# Tuning a nanobody against an oyster sulfhydryl light chain

The target is a sulfhydryl light chain from oysters (Ostreidae), possibly just one domain of it. The site is mostly helical, with a hydrophobic patch and a stretch of polar and charged side chains.

Target sequence: MANKLVKTEAAWEKFFEKADVNSDGSVSIDELKHILTVEYNQKLSDREIAEMFRDIDKNGDGQITKEEFLSEMMKTERKTAVKEAFQKIDKSGDGKLQKAEVAAAMRDIGHFTEEEIDKMIKKADKNNDGVIDLEEFEKEVY

Starting nanobody (VHH): EVQLVESGGGVVQPGGSLRLSCVASRISFIFHTMAWYRQTPGNQRDWLATINFPGATNYADSVKGRFTVSRDNAKNTVYLQMNSLRPEDTALYYCRDLNKDYWGQGTLVTVSS

The two are predicted to dock like this:
């Protein structure tokens, strides 16, 4: 469990390294389109590729660094890991959990510092009653 | 939007194998994380396995070593290979897109002698 996000990040890093054919630490939109089309046989429109690239290429210079790519992909990976972990512990299905349970689940996922966990829980427990609404928490993680 | 369709369920004897498939009927698992769950009557769906777009996998302890998740991104399909099946594996099996929070309709697996 604790190594789940480490494995997912490593897999994304390998993907980026394949896309970065010249190994310069950056990937262009053409390189991204190429690997998705050729290696992954994805039928993507130019619009779809451009939208994916724009969400990652924050400064709009046509190049994505490894750090930008991993940062964006790992936001999504953390969100999916949280959804999965919380479904396990929300036995009643009412979407209400104690903050200690939420904190323990986030620690078990890994790839969250204690500071990150505390910050996210503090934002989610707005009335400071120690009960976390999972739908609201997922919004705050972003 | 995305419709997920599971198939491959059926009746099998203990110790047998089955391969489940999950196909998206609309586009595309690109950058999506996909998962398999199962549900017995009166219980919540239990997570079994997860696979991200580049292929990293994770498994619940109850199925580790017996079940294998894989994906064929060219076919927008995710698979669950189930080996060494036991009667307690009898359940309705679901595919889930964790990015969009979509679920399939489920495919029934019955392990019975």

Every structure and outcome here comes from computational prediction, and none from a lab measurement. Residues are numbered sequentially along each chain, without an antibody numbering scheme. Swaps are always in the binder, and each variant is compared with the baseline, the best design so far.

## 1. I27Y/I30T

In CDR1, I27 has no steady contact, while I30 rests against target Q42, L44 and M52. Is I27Y/I30T a gain, a loss or a wash?

A predicted wash, so the baseline stays. Y27 also finds no partner. T30 keeps target L44 and M52, adds L36 and hydrogen-bonds to Q42, suggesting that this partly polar spot tolerates a hydroxyl.

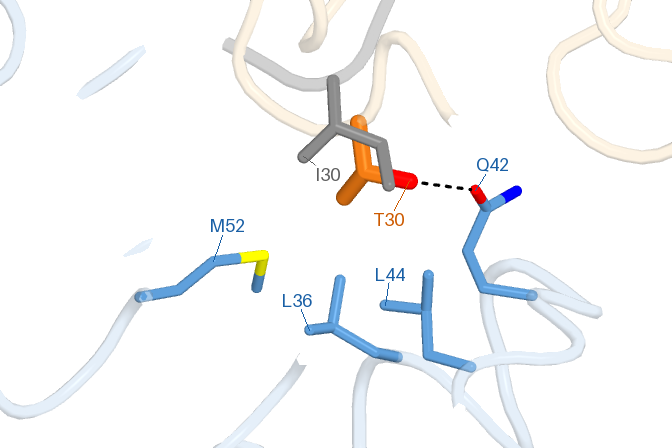
I30T beside target L36, Q42, L44 and M52, with the old side chain gray, the new one orange and target residues blue, as in all close-ups. Each close-up shows one of several predicted models, with close polar atoms joined by dashes; the discussion ignores those that don't recur across predictions.

## 2. N58Y

N58 in CDR2 lies against target K4. Which binds more strongly, N58Y or the baseline?

The baseline, by prediction. Y58 keeps target K4 and reaches T80 and E84, but binder I30, A56 and A74 lose contacts. The bulky ring may nudge the binder out of place.

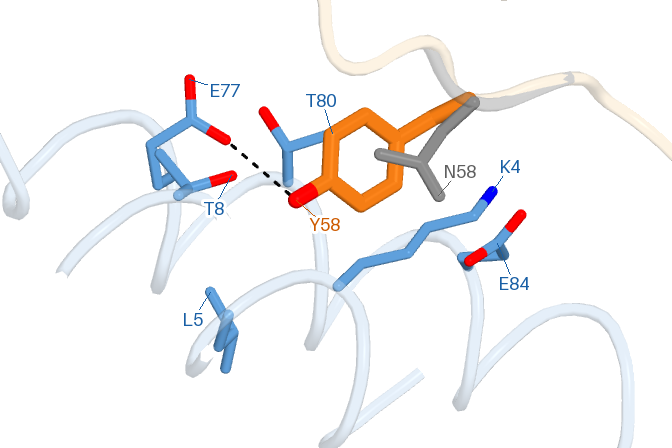
N58Y near target K4, T80 and E84, with the old binder laid onto the new pose.

## 3. F31H/N52S/F53S

F31 in CDR1 nestles among target W12, F15, L36, M52 and M73. In CDR2, N52 hydrogen-bonds to target E77, and F53 meets W12, L36 and Y40. Can I order F31H/N52S/F53S without worrying about losing binding?

No, predicted binding drops sharply, and no reliable binding arrangement emerges. Putting polar groups in place of both phenyl rings probably leaves the hydrophobic patch poorly covered, though no swap is isolated.

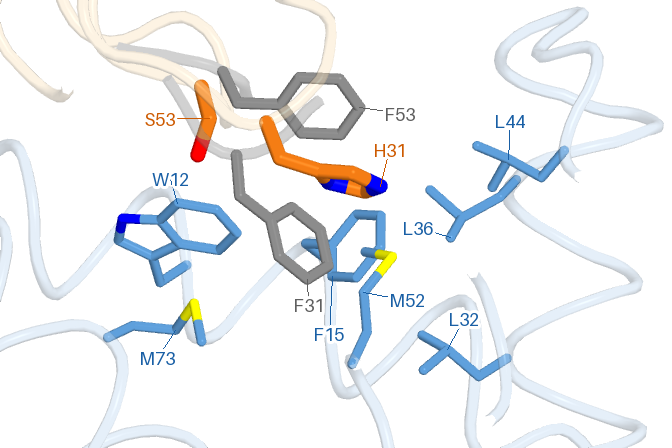
F31H and F53S near target W12, F15, L36 and M52, with the variant laid onto the earlier design's pose.

## 4. F53R/L98I

F53 sits against target W12, L36 and Y40, and L98 in CDR3 against target T80. Gain, loss or wash for F53R/L98I?

A large predicted loss, with the binder's placement uncertain. A charged arginine in hydrophobic surroundings is the likelier culprit, but the conservative L98I cannot be cleared.

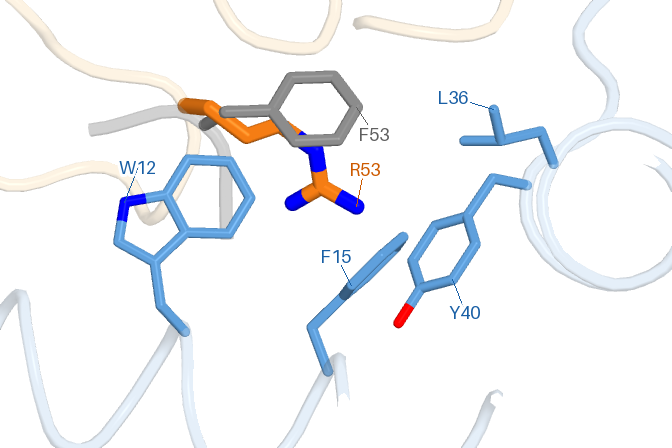
F53R among target W12, F15, L36 and Y40.

## 5. S28L/T33R/N52F

In CDR1, S28 has no lasting partner and T33 only grazes target E77 and T80. Binder N52 hydrogen-bonds to E77. How does S28L/T33R/N52F compare with the baseline?

The baseline is predicted to bind far more strongly, and the variant has no trustworthy pose. Phenylalanine cannot make the bond to E77, and the larger side chains may crowd that helix.

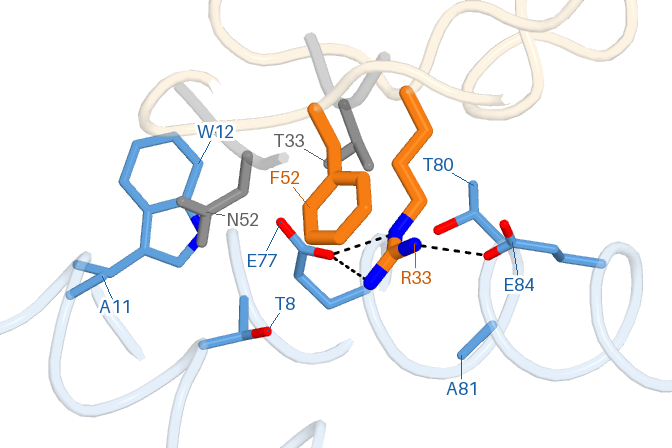
T33R and N52F near target W12, E77, T80 and E84.

## 6. I27K/P54Y/N99M

I27 has no regular contact, P54 in CDR2 touches target A11 and W12, and N99 in CDR3 brushes target T76. Is I27K/P54Y/N99M safe to order?

No, binding is expected to fall steeply. K27 reaches target L44 and M99 still brushes T76, but Y54 keeps only A11. The binder shifts, and its A56 and T57 part from target T8 and K7, hinting that CDR2 is unseated.

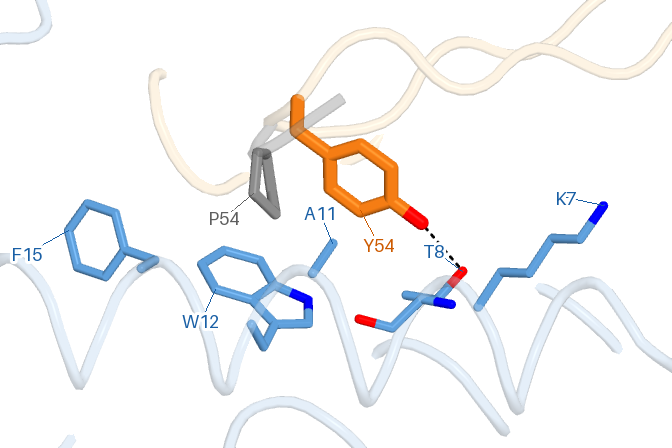
P54Y near target K7, T8, A11 and W12.

## 7. A56D

A56 in CDR2 rests on target T8. Is A56D a gain, a loss or a wash?

A predicted gain, and it becomes the baseline. D56 hydrogen-bonds to T8, whose hydroxyl suits a carboxylate. The pose also shifts: binder W47 and T50 pick up target Q87 and T80, while I30 trades L44 and M52 for Y40. The benefit may owe as much to this reseating as to the bond.

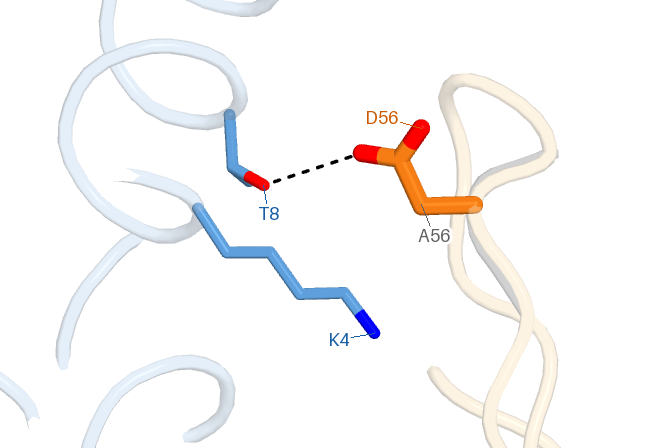
A56D beside target K4 and T8, with the old binder laid onto the new pose.

## 8. I30L/P54F

I30 now touches target L36, Y40 and Q42, and P54 only A11. Which is stronger, I30L/P54F or the baseline?

Neither; they look equivalent in the prediction, so the baseline stays. L30 exchanges target Y40 for M52, and F54 adds W12. Binder D56 and N73 lose their hydrogen bonds to target T8 and Q42, perhaps cancelling the new packing.

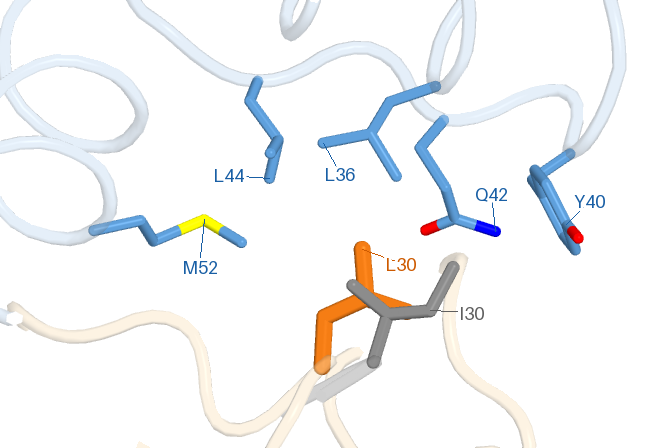
I30L among target L36, Y40, Q42, L44 and M52.

## 9. F31Y/T57A/N99V

F31 is surrounded by target W12, F15, L32, L36, M52, F69 and M73. The backbone of T57 in CDR2 hydrogen-bonds to target K4, and N99 touches T76. Can I order F31Y/T57A/N99V and keep binding?

No, modelled binding drops heavily. Y31 retains only target M52 and M73, A57 lets go of K4, and V99 stays on T76. The hydrophobic pocket may reject tyrosine's hydroxyl, though the other swaps could contribute.

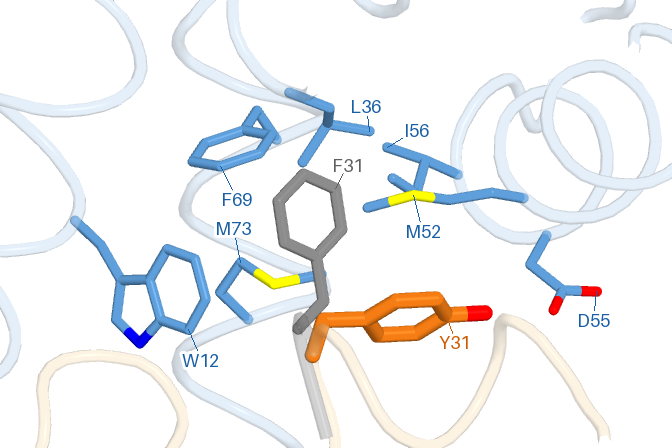
F31Y near target W12, L36, M52, F69 and M73.

## 10. R26Y/T50I/L98Y

R26 in CDR1 skims target E48. T50 in CDR2 touches target T80 and hydrogen-bonds to E84, and L98 also meets T80. Does R26Y/T50I/L98Y gain, lose or break even?

It loses badly in the prediction. Y26 has no steady partner, I50 keeps T80 but cannot bond to E84, and Y98 spreads over target T80 and K83. Extra bulk against this polar helix may be the problem.

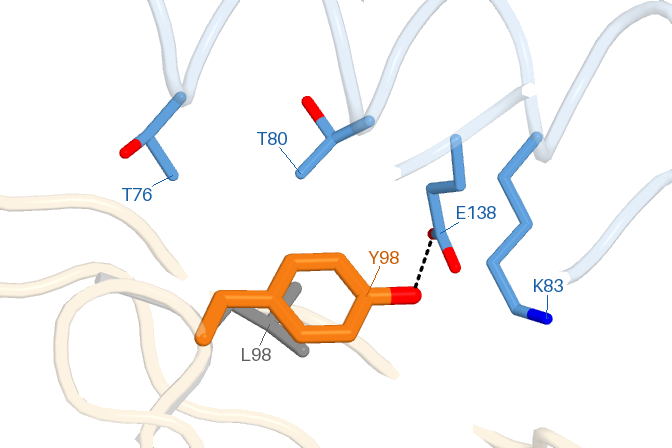
L98Y near target T76, T80, K83 and E138.

## 11. F53V/D56N

F53 contacts target W12, F15 and Y40, and D56 hydrogen-bonds to target T8. Does F53V/D56N or the baseline bind more strongly?

The baseline, by a wide predicted margin. N56 preserves the bond, while V53 holds only W12. Valine is probably too short to span the aromatic cluster, although losing the charge at 56 may matter too.

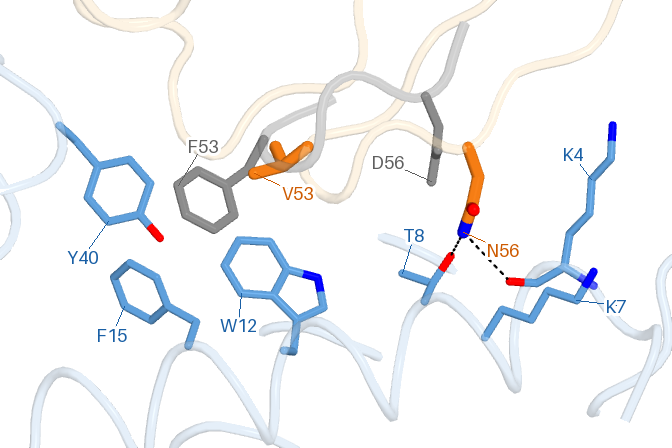
F53V and D56N near target T8, W12, F15 and Y40.

## 12. T50F

T50 lies against target T80 and hydrogen-bonds to E84. Can I order T50F without risking binding?

No, binding is predicted to drop. F50 touches target T80 and K83 but gives up the bond, and binder L98 comes off T80. This lone swap suggests that a large hydrophobic group fits poorly here.

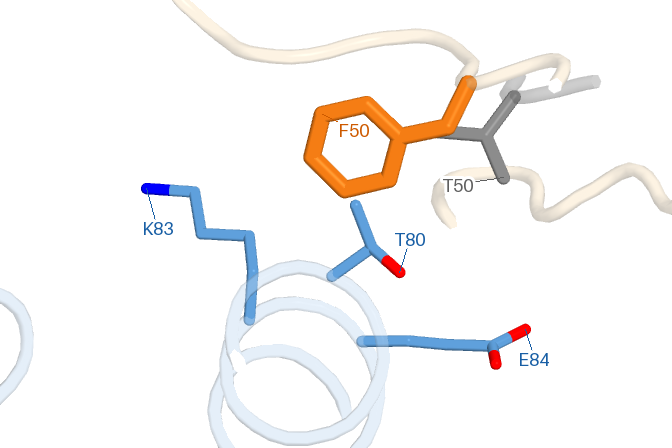
T50F beside target T80, K83 and E84.

## 13. I30L/P54F/N58T

I30 meets target L36, Y40 and Q42, P54 meets A11, and N58 now touches and hydrogen-bonds to target E84. Is I30L/P54F/N58T a gain, a loss or a wash?

A predicted gain, and all three swaps carry forward. L30 touches target L36, Q42, L44 and M52, F54 adds W12, and T58 rests on T80 and E84. Since I30L/P54F alone is a wash, N58T makes the difference in this setting.

Compact threonine may let the binder settle along the helix, where its T33 and Y37 now hydrogen-bond to target T76 and K83. The bonds from binder T50 to E84 and D56 to T8 disappear, so neither seems essential.

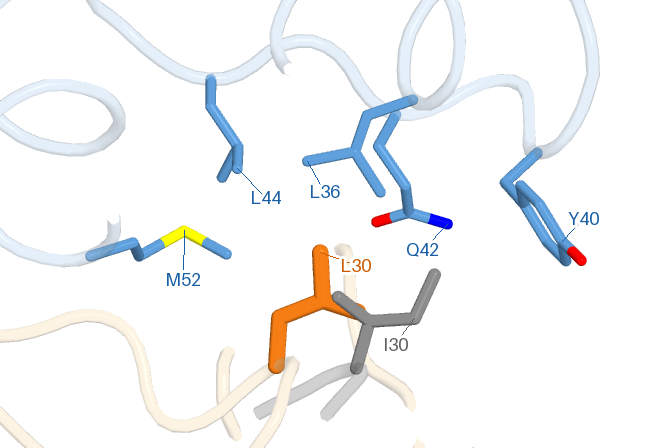
I30L surrounded by target L36, Y40, Q42, L44 and M52.

## 14. S28N/F31L

S28 only grazes target L44 and E48, while F31 lies among target W12, F15, L32, L36, M52, I56 and M73. How does S28N/F31L compare with the baseline?

The variant appears stronger in the prediction and becomes the baseline. N28 hydrogen-bonds to E48 and rests against it and M52, plausibly because asparagine reaches farther than serine. L31 keeps only M52. The contacts do not explain why shedding so much packing is tolerated, and neither swap is tested alone.

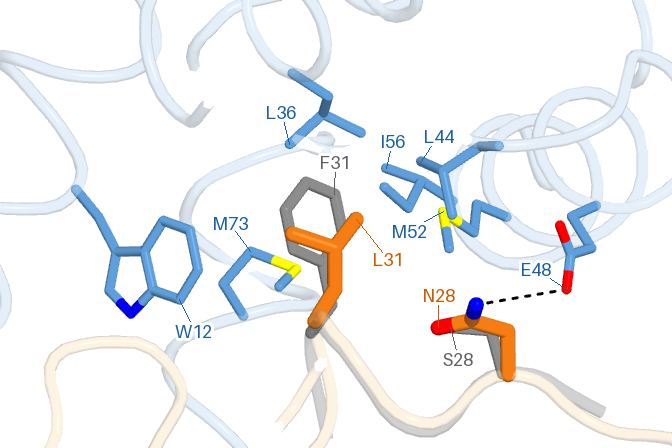
F31L and S28N near target W12, L36, E48, M52 and M73.

## 15. N28S/T58D

N28 bonds to target E48 and touches M52. T58 hydrogen-bonds to target K4 and lies on T80 and E84. Is N28S/T58D a safe order?

No, expected binding falls sharply. S28 still touches E48 but loses the bond. D58 forms a salt bridge with K4 yet sits close to the negative E84, and binder T33 and Y37 lose their bonds to the helix. Both repulsion and the weaker hold on E48 could contribute.

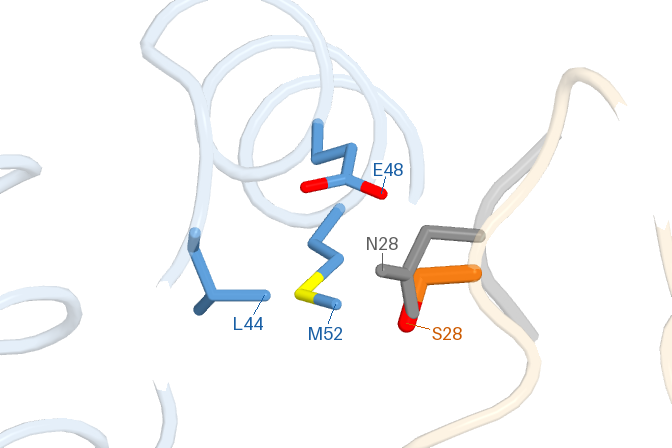
N28S near target L44, E48 and M52.

## 16. L31N/T50Y

L31 touches target M52, and T50 touches target T80. Gain, loss or wash for L31N/T50Y?

A large predicted loss. N31 meets target M52 and M73, and Y50 stays on T80, but binder N28 and Y37 lose their bonds to target E48 and K83. An amide probably suits the methionines poorly, and a ring at 50 echoes the T50F loss.

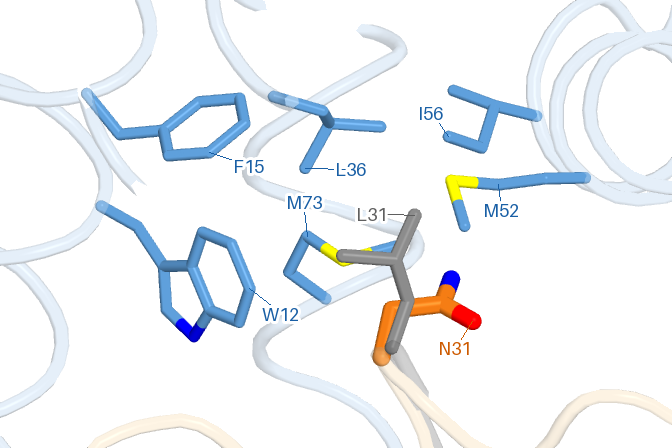
L31N near target W12, L36, M52 and M73.

## 17. L31F/F54N/R96K

L31 contacts target M52, F54 covers target A11 and W12, and R96 in CDR3 sits near the similarly positive target K83. Which binds more strongly, L31F/F54N/R96K or the baseline?

The baseline is predicted to be far stronger. F31 refills the pocket around target W12, F15, L36, M52 and M73, but N54 loses W12 and K96 remains near K83. The pose shifts, breaking binder N28's bond to target E48. Refilling the pocket apparently cannot offset these changes.

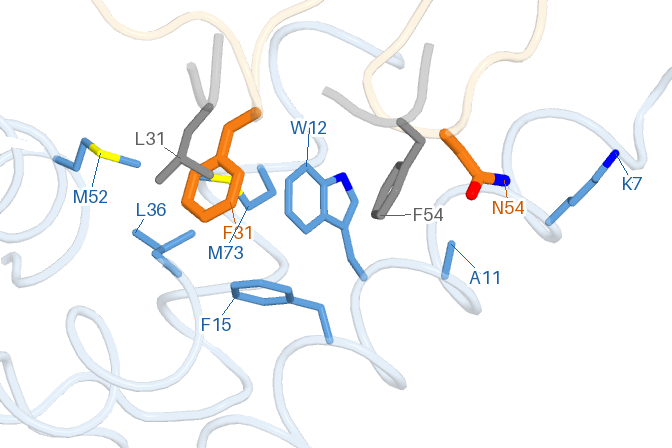
L31F and F54N near target A11, W12, F15, L36 and M52.

## What does this target want from a binder?

The best design is variant 14, carrying S28N/I30L/F31L/P54F/A56D/N58T. It is predicted to bind far better than the start, with a confidently modelled interface.

Final sequence: EVQLVESGGGVVQPGGSLRLSCVASRINFLLHTMAWYRQTPGNQRDWLATINFFGDTTYADSVKGRFTVSRDNAKNTVYLQMNSLRPEDTALYYCRDLNKDYWGQGTLVTVSS

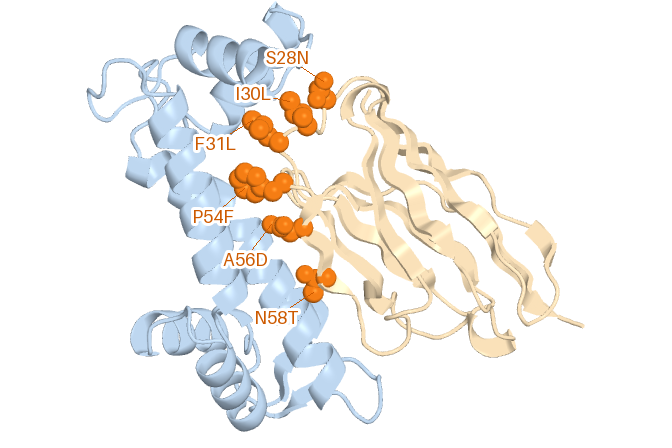
The final complex, with the target pale blue, the binder pale orange and side chains that differ from the start as orange spheres.

At the hydrophobic patch, the predictions favor phenylalanine at binder 53, against target W12, F15, L36 and Y40. Every variant replacing it does far worse, though always alongside other swaps. Binder 31 does best with leucine or phenylalanine. Position 30 is more forgiving, and 54 accepts proline or phenylalanine against target A11 and W12.

Around that patch, they favor compact polar side chains: binder N28 for target E48, T33 for T76, N52 for E77, and T50 and T58 along T80 and E84. Aspartate is preferred to alanine at 56, even though its bond to target T8 does not persist. Binder Y37 and W47 meet target K83, while R45, D61 and K100 form salt bridges with target E135, K88 and D55.

The predictions argue most directly against aromatic rings at 50 and 58. With less certainty, because the swaps come in groups, they disfavor polar groups at 31 and 54, small or charged residues at 53, and a negative charge at 58 beside target E84.